Side-chain edits in a minibinder against a Pseudomonas thioredoxin domain-containing protein

The starting design is a helical minibinder of 76 residues, modelled against a thioredoxin domain-containing protein from Pseudomonas, of which the sequence here may be a single domain. All structures and outcomes below are computed, so any effect on binding, however reasonable it looks, remains unmeasured.

Target: MGLANTVIDHPDEYWSLVNQHPLVFVLFVSEYCEACLGANKRFENIAANHTESVKSMVLDTRQTPKIEALGDIGTPTLMVYQNGKEAGKFLGIGFPEDQEEYLAGIFAHFVNGAPLPELPAYLLL

Starting design: DREIDELIADSLRRGATFREFALAARAIYDRRFDEDYRRMGNPSGDEAERLSYKYGNQNYLALKEFHLLLRARAAQ

The two are predicted to dock like this:
């Protein structure tokens, strides 16, 4: 069911994991981050529906070595890699009541080709 | 927080969008971060990081409050 936080001891391990699978989702969180509360569990719930298609992992920025190519990564951030290359970068994943629907839409986009969702709480003019 | 409360009230009265509110709120919290950062002198990397999360979290909570108020208004 749930995904434990992935522990990475060296940046090379991050890239190894990203390159080992055709489709990789990485959720970056932080223990200091109010917007991250509950996000790990909601992400894990949605990811559990896609374990045959998507390698999913959660990284805590305070427990992960700096990955230079990513720079200073804010939280929460969802990174999507396809065949080892960045295919998506989602800065923020919505307010808690919207997160599961938004995340499910992102998974459906990359797994099934559904339209990429808009973030309902941030529909901007 | 008087400044944020006033921004919320004004934004609702003007019919501001969520994005318009978010930009205005961010400007307030960025200003407060800069003021505190200067007041600290030479903060350590950890002190600066904690200050960044302090105002980032307050900004997030203000956005959430405005979001909920917009949803409540739309339901009426």
């Amino acid at each position: 069911m749930g995904l434990a936080n992935t522990v990475i001891d060296h940046p090379d391990e991050y890239w190894s994991l990203v390159n080992q699978h055709p489709l990789v989702f990485v959720l970056f969180v932080s223990e200091y981050c109010e917007a991250c509360l509950g996000a790990n569990k909601r992400f894990e719930n949605i990811a559990a529906n896609h374990t045959e298609s998507v390698k999913s992992m959660v990284l805590d920025t305070r427990q992960t070595p700096k990955i230079e190519a990513l720079g200073d990564i804010g939280t929460p951030t969802l990174m999507v890699y396809q065949n080892g290359k960045e295919a998506g970068k989602f800065l923020g994943i919505g307010f808690p009541e919207d997160q599961e629907e938004y995340l499910a839409g992102i998974f459906a986009h990359f797994v099934n080709g559904a339209p990429l969702p808009e973030l309902p709480a941030y529909l901007l003019l | 927080d008087r400044e944020i409360d006033e921004l919320i009230a004004d934004s609702l009265r003007r019919g501001a969008t969520f994005r318009e509110f978010a930009l205005a709120a961010r400007a307030i919290y960025d200003r407060r971060f800069d003021e505190d950062y200067r007041r600290m002198g030479n903060p350590s990397g950890d002190e600066a990081e904690r200050l960044s999360y302090k105002y980032g979290n307050q900004n997030y909570l203000a956005l959430k409050e405005f979001h909920l108020l917009l949803r409540a208004r739309a339901a009426q």

The binder lays its third helix along the target. At one end, binder E49 forms a salt bridge with target R62, while binder R50, Y53 and N57 contact the target segment from S30 to E34. Binder Y60 spans target E34, A35 and F95, with binder L61 and K64 alongside. Farther on, binder H67 and R71 reach target E97. From the second helix, binder F18 and R19 meet the target's C-terminal residues, and F18 also touches target F95.

All edits are in the binder. Each mutant is built from and compared with the best design so far, called the reference, which is initially the starting design.

1. L61I with R71L ranks worse. In the reference, L61 rests against target E34 and R71 forms a salt bridge with target E97. Leucine cannot keep that charge pairing, and isoleucine branches closer to the backbone than the residue it replaces. The mutant cannot be placed reliably on the target, so its contacts are unknown.

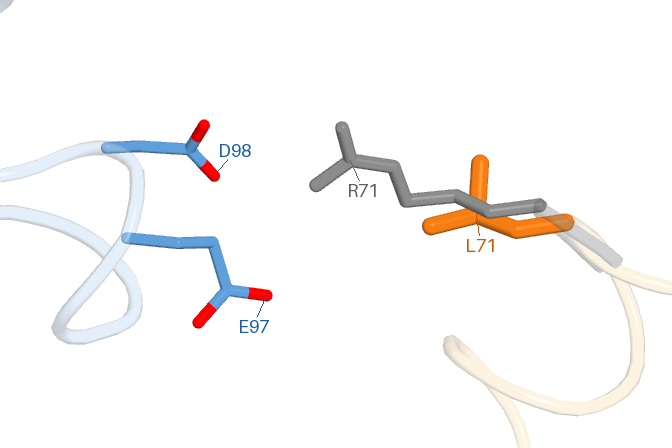
R71L is shown near target E97 and D98, with the old side chain gray, the new one orange and target residues blue. Here and below, any dashes link polar atoms that lie close in one sampled model; the text counts only contacts that most of the models share.

2. The calculation strongly disfavors H67V with R71V. H67 lies against target F95 and hydrogen-bonds to target E97, the partner of R71. No dependable complex emerges, but two short, nonpolar valines plausibly leave that carboxylate without either of its polar contacts.

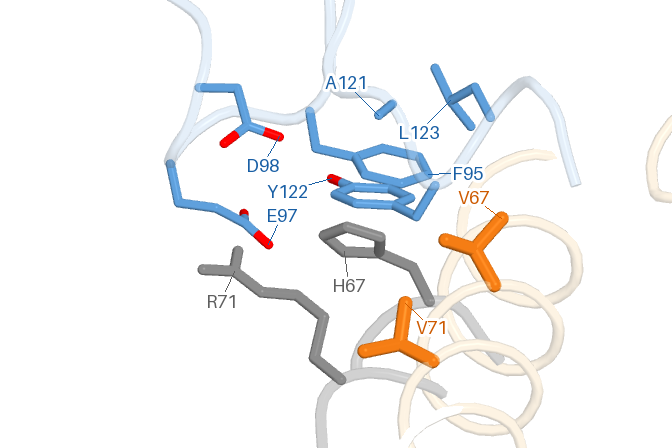
H67V and R71V are shown with target F95, E97, D98 and A121 to L123.

3. Y60V with H67M ranks below the reference. Both original rings touch target F95, and Y60 also covers target E34 and A35. Valine offers much less surface, and methionine is a poor substitute for the histidine's hydrogen bond. Either could matter, though the mutant's position is too uncertain to check.

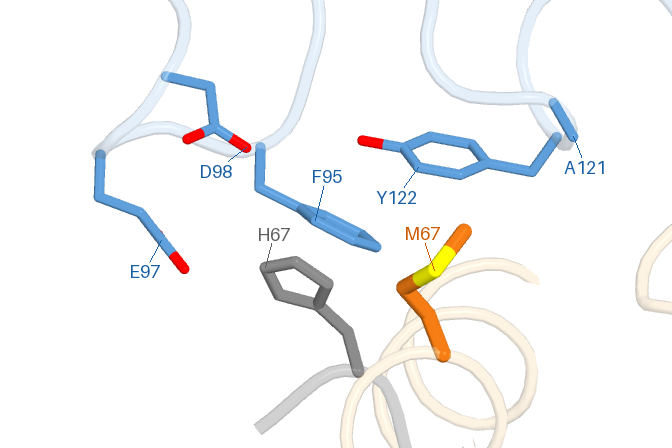
H67M is shown with target F95, E97, D98, A121 and Y122.

4. R19N with R71L is disfavored. R19 leans on target L124 and hydrogen-bonds to the backbone of target L125, which the shorter asparagine may not reach. The R71 salt bridge is removed as well. With no trustworthy model of the complex, the two costs cannot be separated.

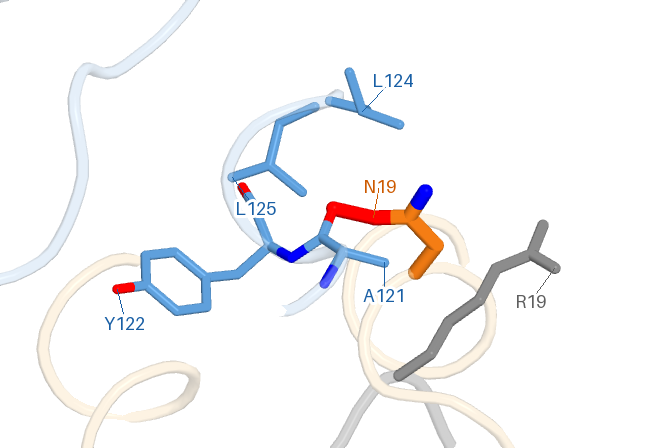
R19N is shown with target A121, Y122, L124 and L125.

5. L63F with R71F also ranks worse. L63 only grazes target F95, so a larger ring could in principle add contact, while phenylalanine at 71 gives up the charge facing target E97. The binding mode is unresolved, and no compensating gain can be established.

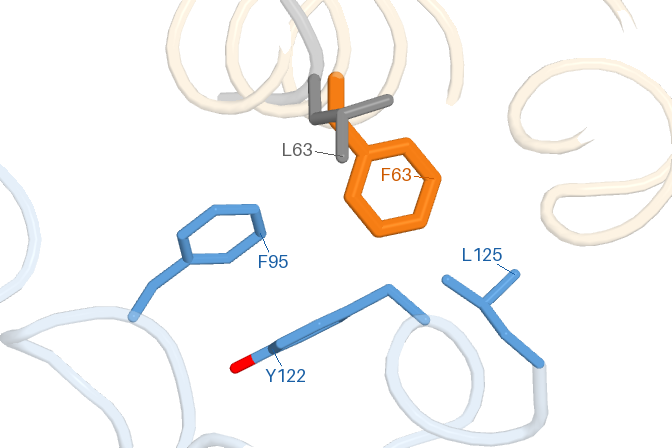
L63F is shown with target F95, Y122 and L125.

6. R50F with N57I ranks far worse. R50 lies along target Y32 and hydrogen-bonds to it, and N57 hydrogen-bonds to the backbone of target Y32 and E34. Neither new side chain can make such bonds. The mutant has no reliable placement, perhaps because this stretch of target needs polar partners.

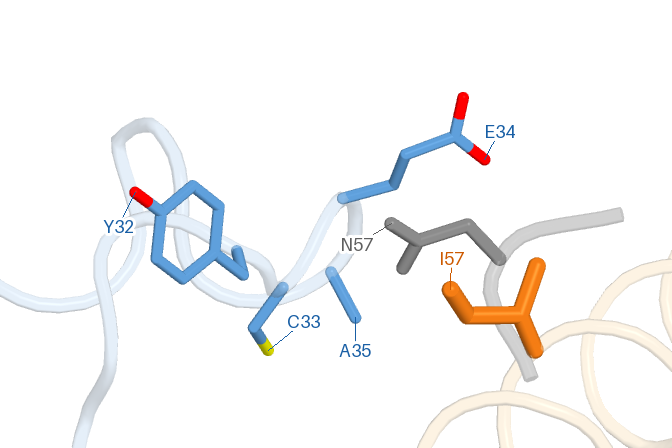
N57I is shown with target Y32, C33, E34 and A35.

7. Y60F with H67Y ranks better and becomes the reference. F60 keeps the contacts with target E34, A35 and F95, suggesting that the hydroxyl is dispensable there. Y67 stays against target F95, adds target A121 and L124, and hydrogen-bonds to target D98 where histidine bonded to E97. Binder F18, R19 and L63 also gain contact, with target A121, Y122 and F95 respectively. The tyrosine's longer reach is a plausible source of the gain, but neither edit is tested alone.

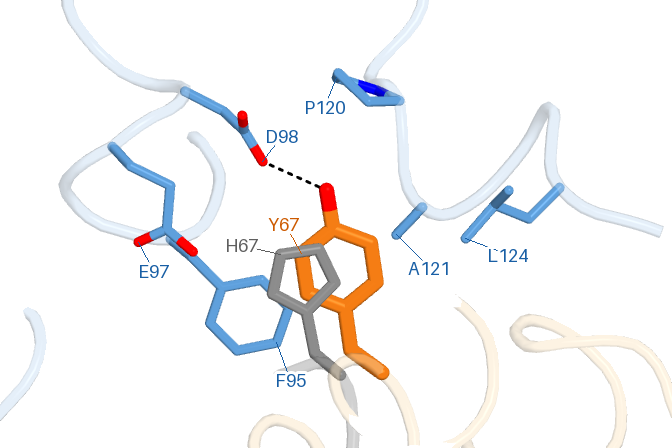
H67Y is shown with target F95, E97, D98, P120, A121 and L124.

8. E49Y with R71V is strongly disfavored. In the reference, E49 sits against target Y32 and R62, and R71 pairs with target E97 while touching target L124. Each edit removes a charge that complements its neighbor on the target. That may explain the result, although the complex is not modelled with confidence.

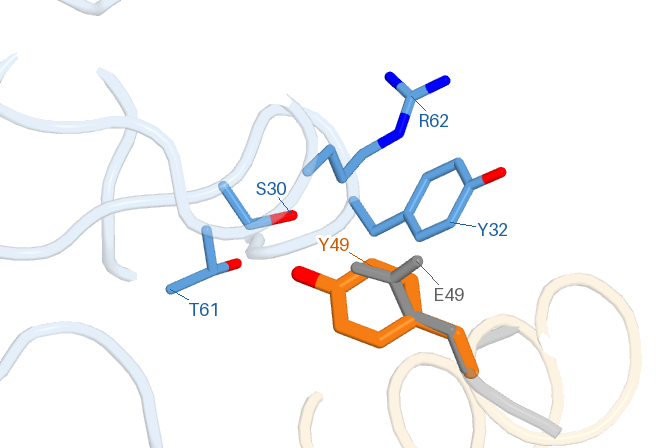
E49Y, superposed on the reference pose, is shown with target S30, Y32, T61 and R62.

9. The calculation favors S11F with K64R, and both edits are carried forward. Position 11 has no consistent target contact before or after. K64 touches only target F95, whereas R64 extends over F95 and P96 and forms a salt bridge with target E97. Its longer, guanidinium-tipped side chain seems suited to crossing a nonpolar patch to reach an acid, though an indirect effect of F11 is not excluded. Binder R71 gives up its bridge to target E97 and pairs with D98 instead. Binder F18 and R19 lose target Y122, while R19, L61 and Y67 gain contact with target L125, E34 and D98 respectively.

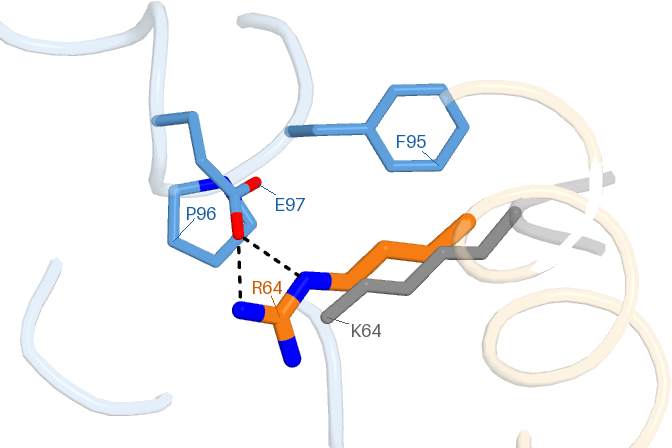
K64R is shown with target F95, P96 and E97.

10. R64L with R71Q ranks far below the reference. The two arginines form salt bridges with target E97 and D98 respectively, and both replacements are neutral. The mutant finds no well-defined position, consistent with this acidic loop preferring a positive partner.

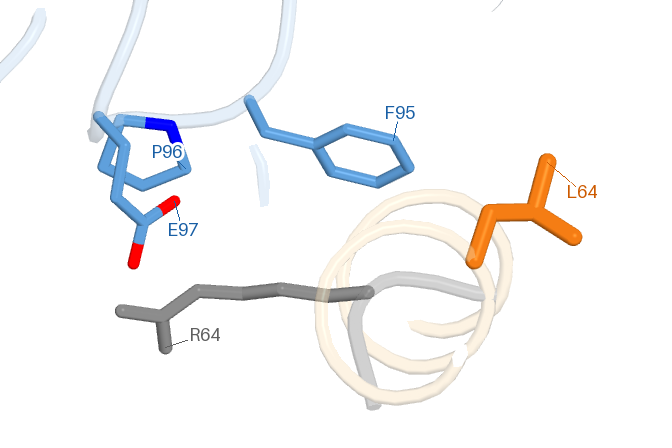
R64L, superposed on the reference pose, is shown with target F95, P96 and E97.

11. R64E with Y67W ranks far worse. E64 still touches target F95 but loses P96 and sets a negative charge close to target E97, probably turning attraction into repulsion. W67 retains only target F95, losing the hydrogen bond to D98 and the contacts with P120, A121 and L124. Binder T17 loses contact with target L125. New contacts of binder A22 with target L125 and binder F60 with target P96 evidently do not compensate.

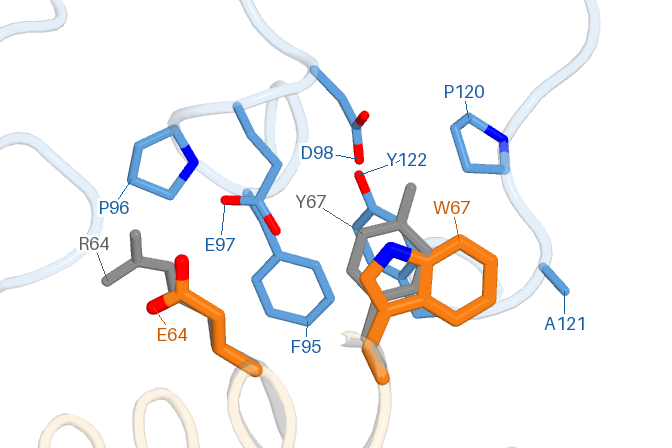
Y67W and R64E are shown with target F95 to D98 and P120 to Y122.

12. The calculation strongly disfavors R64V with R71H. Valine is probably too short to span target F95 and P96, and it cannot pair with E97. Histidine, mostly uncharged at neutral pH, is a weak replacement for the arginine facing target D98. The predicted complex is too uncertain to confirm either explanation.

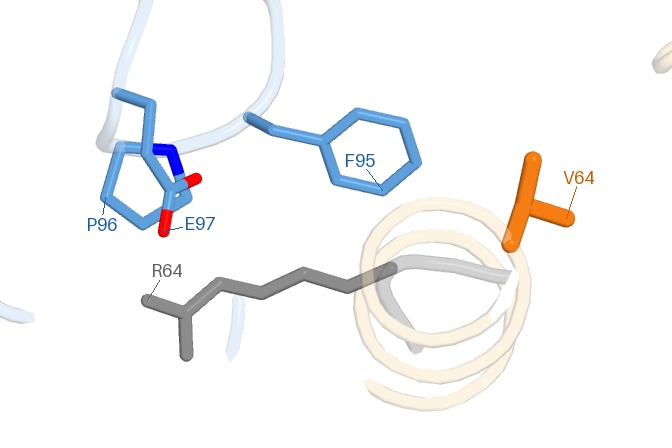
R64V, superposed on the reference pose, is shown with target F95, P96 and E97.

13. L23E with F60W is favored and becomes the reference. Neither leucine nor glutamate at 23 makes lasting contact with the target. W60 keeps target E34, A35 and F95 and adds P96, so the larger indole appears to cover this surface more fully, though L23E may contribute indirectly. Binder E49 gains contact with target R62. The gain comes even though binder Y67 loses target L124 and binder R71 loses its salt bridge with target D98.

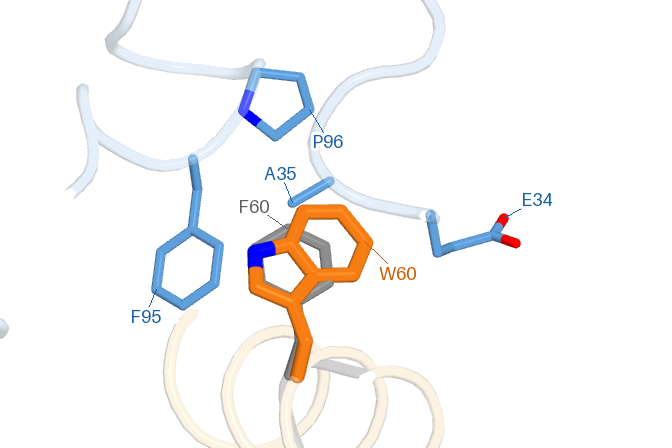
F60W is shown with target E34, A35, F95 and P96.

14. R64W with A74F ranks far worse. W64 lies against target F95, P96 and E97 but cannot form the salt bridge, and F74 touches target Y122 just as alanine does. Binder R71 now pairs with target E97, while binder E49, Y53 and L68 lose interactions with target R62, T75 and E97 respectively. The result suggests that surface coverage alone does not replace the charge at 64, although F74 may share the cost.

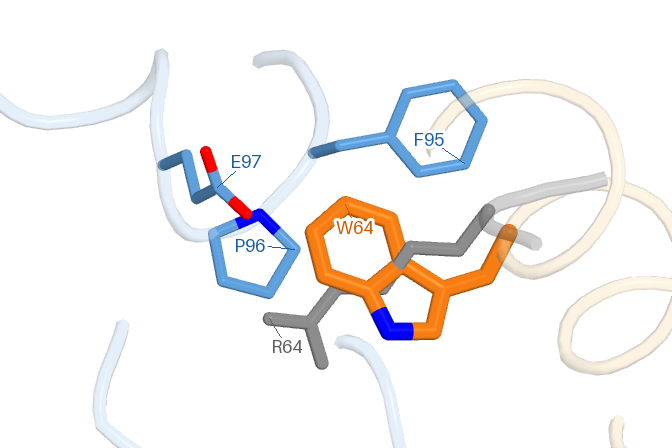
R64W is shown with target F95, P96 and E97.

15. L63I with R71W is heavily disfavored. L63 contacts target F95, and R71 here rests against target E97 without a salt bridge. Branching near the backbone at 63, or a bulky neutral ring beside the acidic loop, could be responsible. The mutant lacks a credible pose, and the reference contacts do not explain so large a drop.

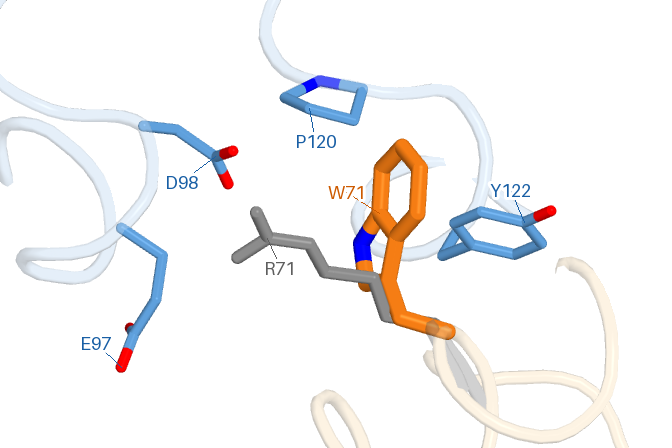
R71W, superposed on the reference pose, is shown with target E97, D98, P120 and Y122.

16. R50Q with Y53F ranks worse. Q50 still lies against target Y32 but no longer hydrogen-bonds to it. F53 keeps target S30, Y32 and C33 but lacks the hydroxyl that bonds to target T75. Since the packing partners are unchanged, the loss of one or both hydrogen bonds is the likely cause.

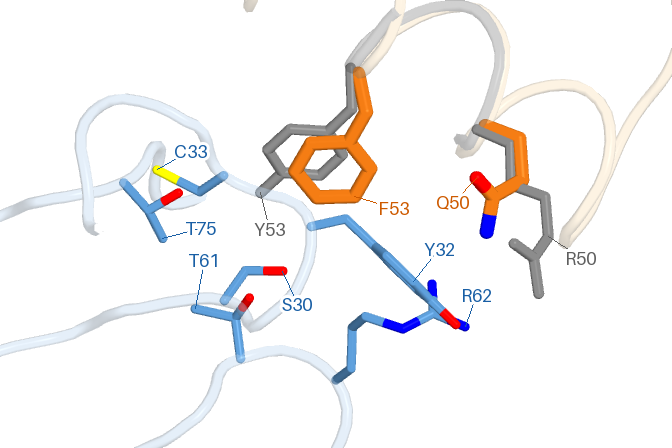
Y53F and R50Q are shown with target S30, Y32, C33, T61, R62 and T75.

17. T17A with L61M is disfavored. T17, in a binder loop, touches target L125 and hydrogen-bonds to its backbone, whereas A17 makes no persistent contact. M61 only brushes target E34, against which leucine sits more closely, and binder E49 loses contact with target R62. Several small losses may add up here.

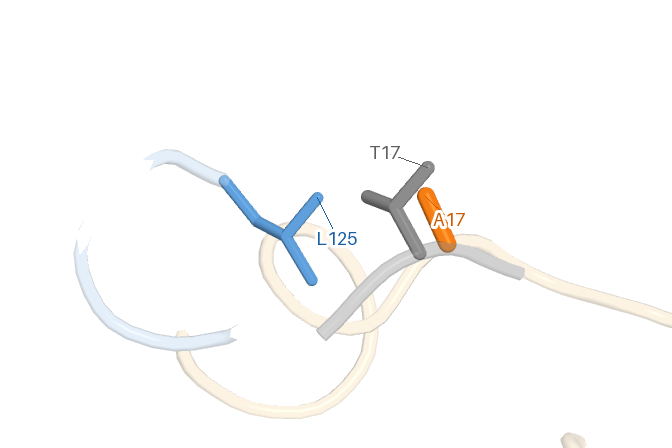
T17A is shown with target L125.

18. L63V with R64I ranks much worse. Both original residues contact target F95, and R64 also reaches P96 and E97. The replacements are shorter and β-branched, which tends to suit a helix less well, and isoleucine cannot keep the salt bridge. These remain possible causes, since no pose is predicted reliably.

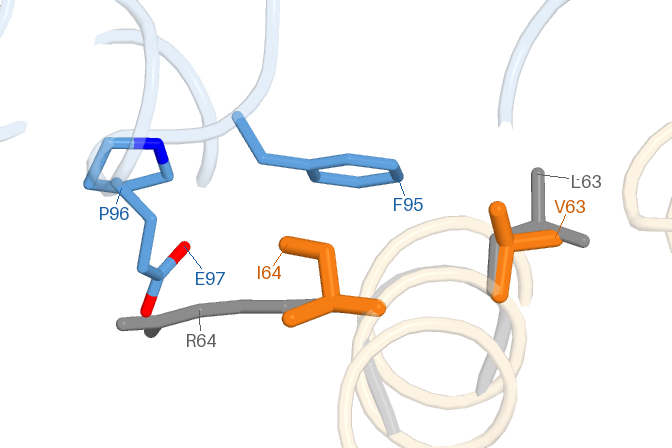
R64I and L63V, superposed on the reference pose, are shown with target F95, P96 and E97.

19. The calculation strongly disfavors F18R with R64D. F18 sits among target F95, Y122 and L123, a largely nonpolar setting that should suit arginine poorly. Aspartate at 64 would bring like charge toward target E97. The mutant's placement is uncertain, so neither edit can be singled out.

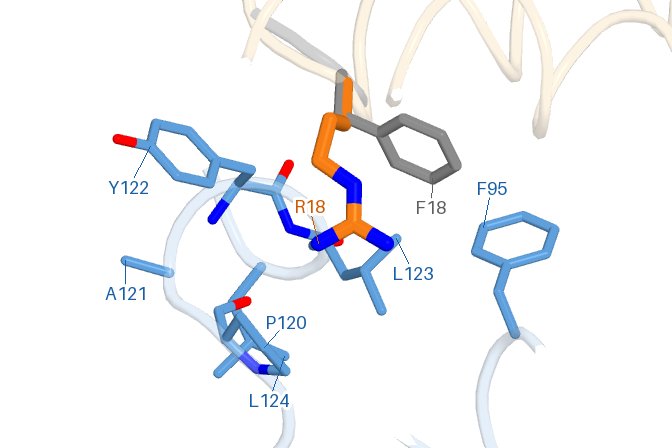
F18R, superposed on the reference pose, is shown with target F95 and P120 to L124.

The best design overall is mutant 13, which differs from the start by S11F, L23E, Y60W, K64R and H67Y. It ranks far better than the starting design, and its interface is predicted with confidence.

Final design: DREIDELIADFLRRGATFREFAEAARAIYDRRFDEDYRRMGNPSGDEAERLSYKYGNQNWLALREFYLLLRARAAQ

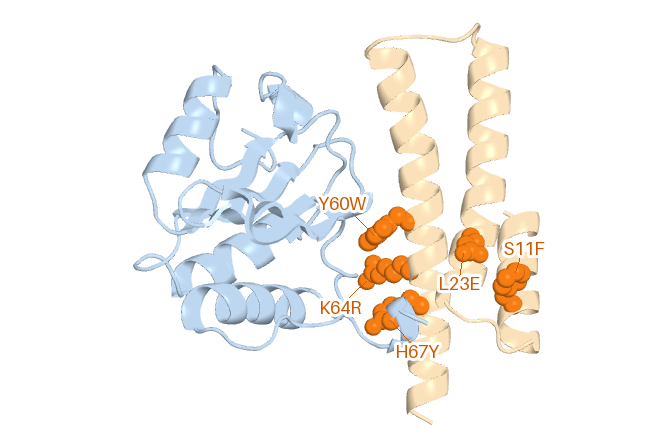
The whole final complex is shown with the target pale blue, the binder pale orange and the side chains that differ from the start as orange spheres.

The predictions favor a binder that surrounds target F95 with nonpolar surface, supplied here by binder F18, W60, L63 and Y67 and the stem of R64. Position 60 appears to suit a large aromatic residue that reaches from target E34 and A35 to P96. At 67 the favored residue is tyrosine, whose ring meets target F95, Y122 and L123 in the final model while its hydrogen bond goes to target D98. Mutants with valine, methionine or tryptophan there rank worse. Because every mutant carries two edits, these preferences are inferences.

Beside target E97 and D98, the predictions favor positive charge, above all arginine at binder position 64. Every mutant with a neutral or acidic residue there ranks far worse. Every mutant replacing binder R71 also ranks worse, even when that residue has no salt bridge to lose.

At the edges, the models favor keeping polar partners. Binder D46 and E49 pair with target R62, binder R50 and Y53 hydrogen-bond to target Y32 and T75, and binder N57 bonds to the backbone of target Y32 and E34. Binder T17 and R19 hold the backbone of the target's C-terminus. Leucine is best left at binder positions 61 and 63. The changes to avoid, by these calculations, are acids facing target E97, short side chains in place of the rings around target F95, and nonpolar replacements that give up a hydrogen bond or salt bridge.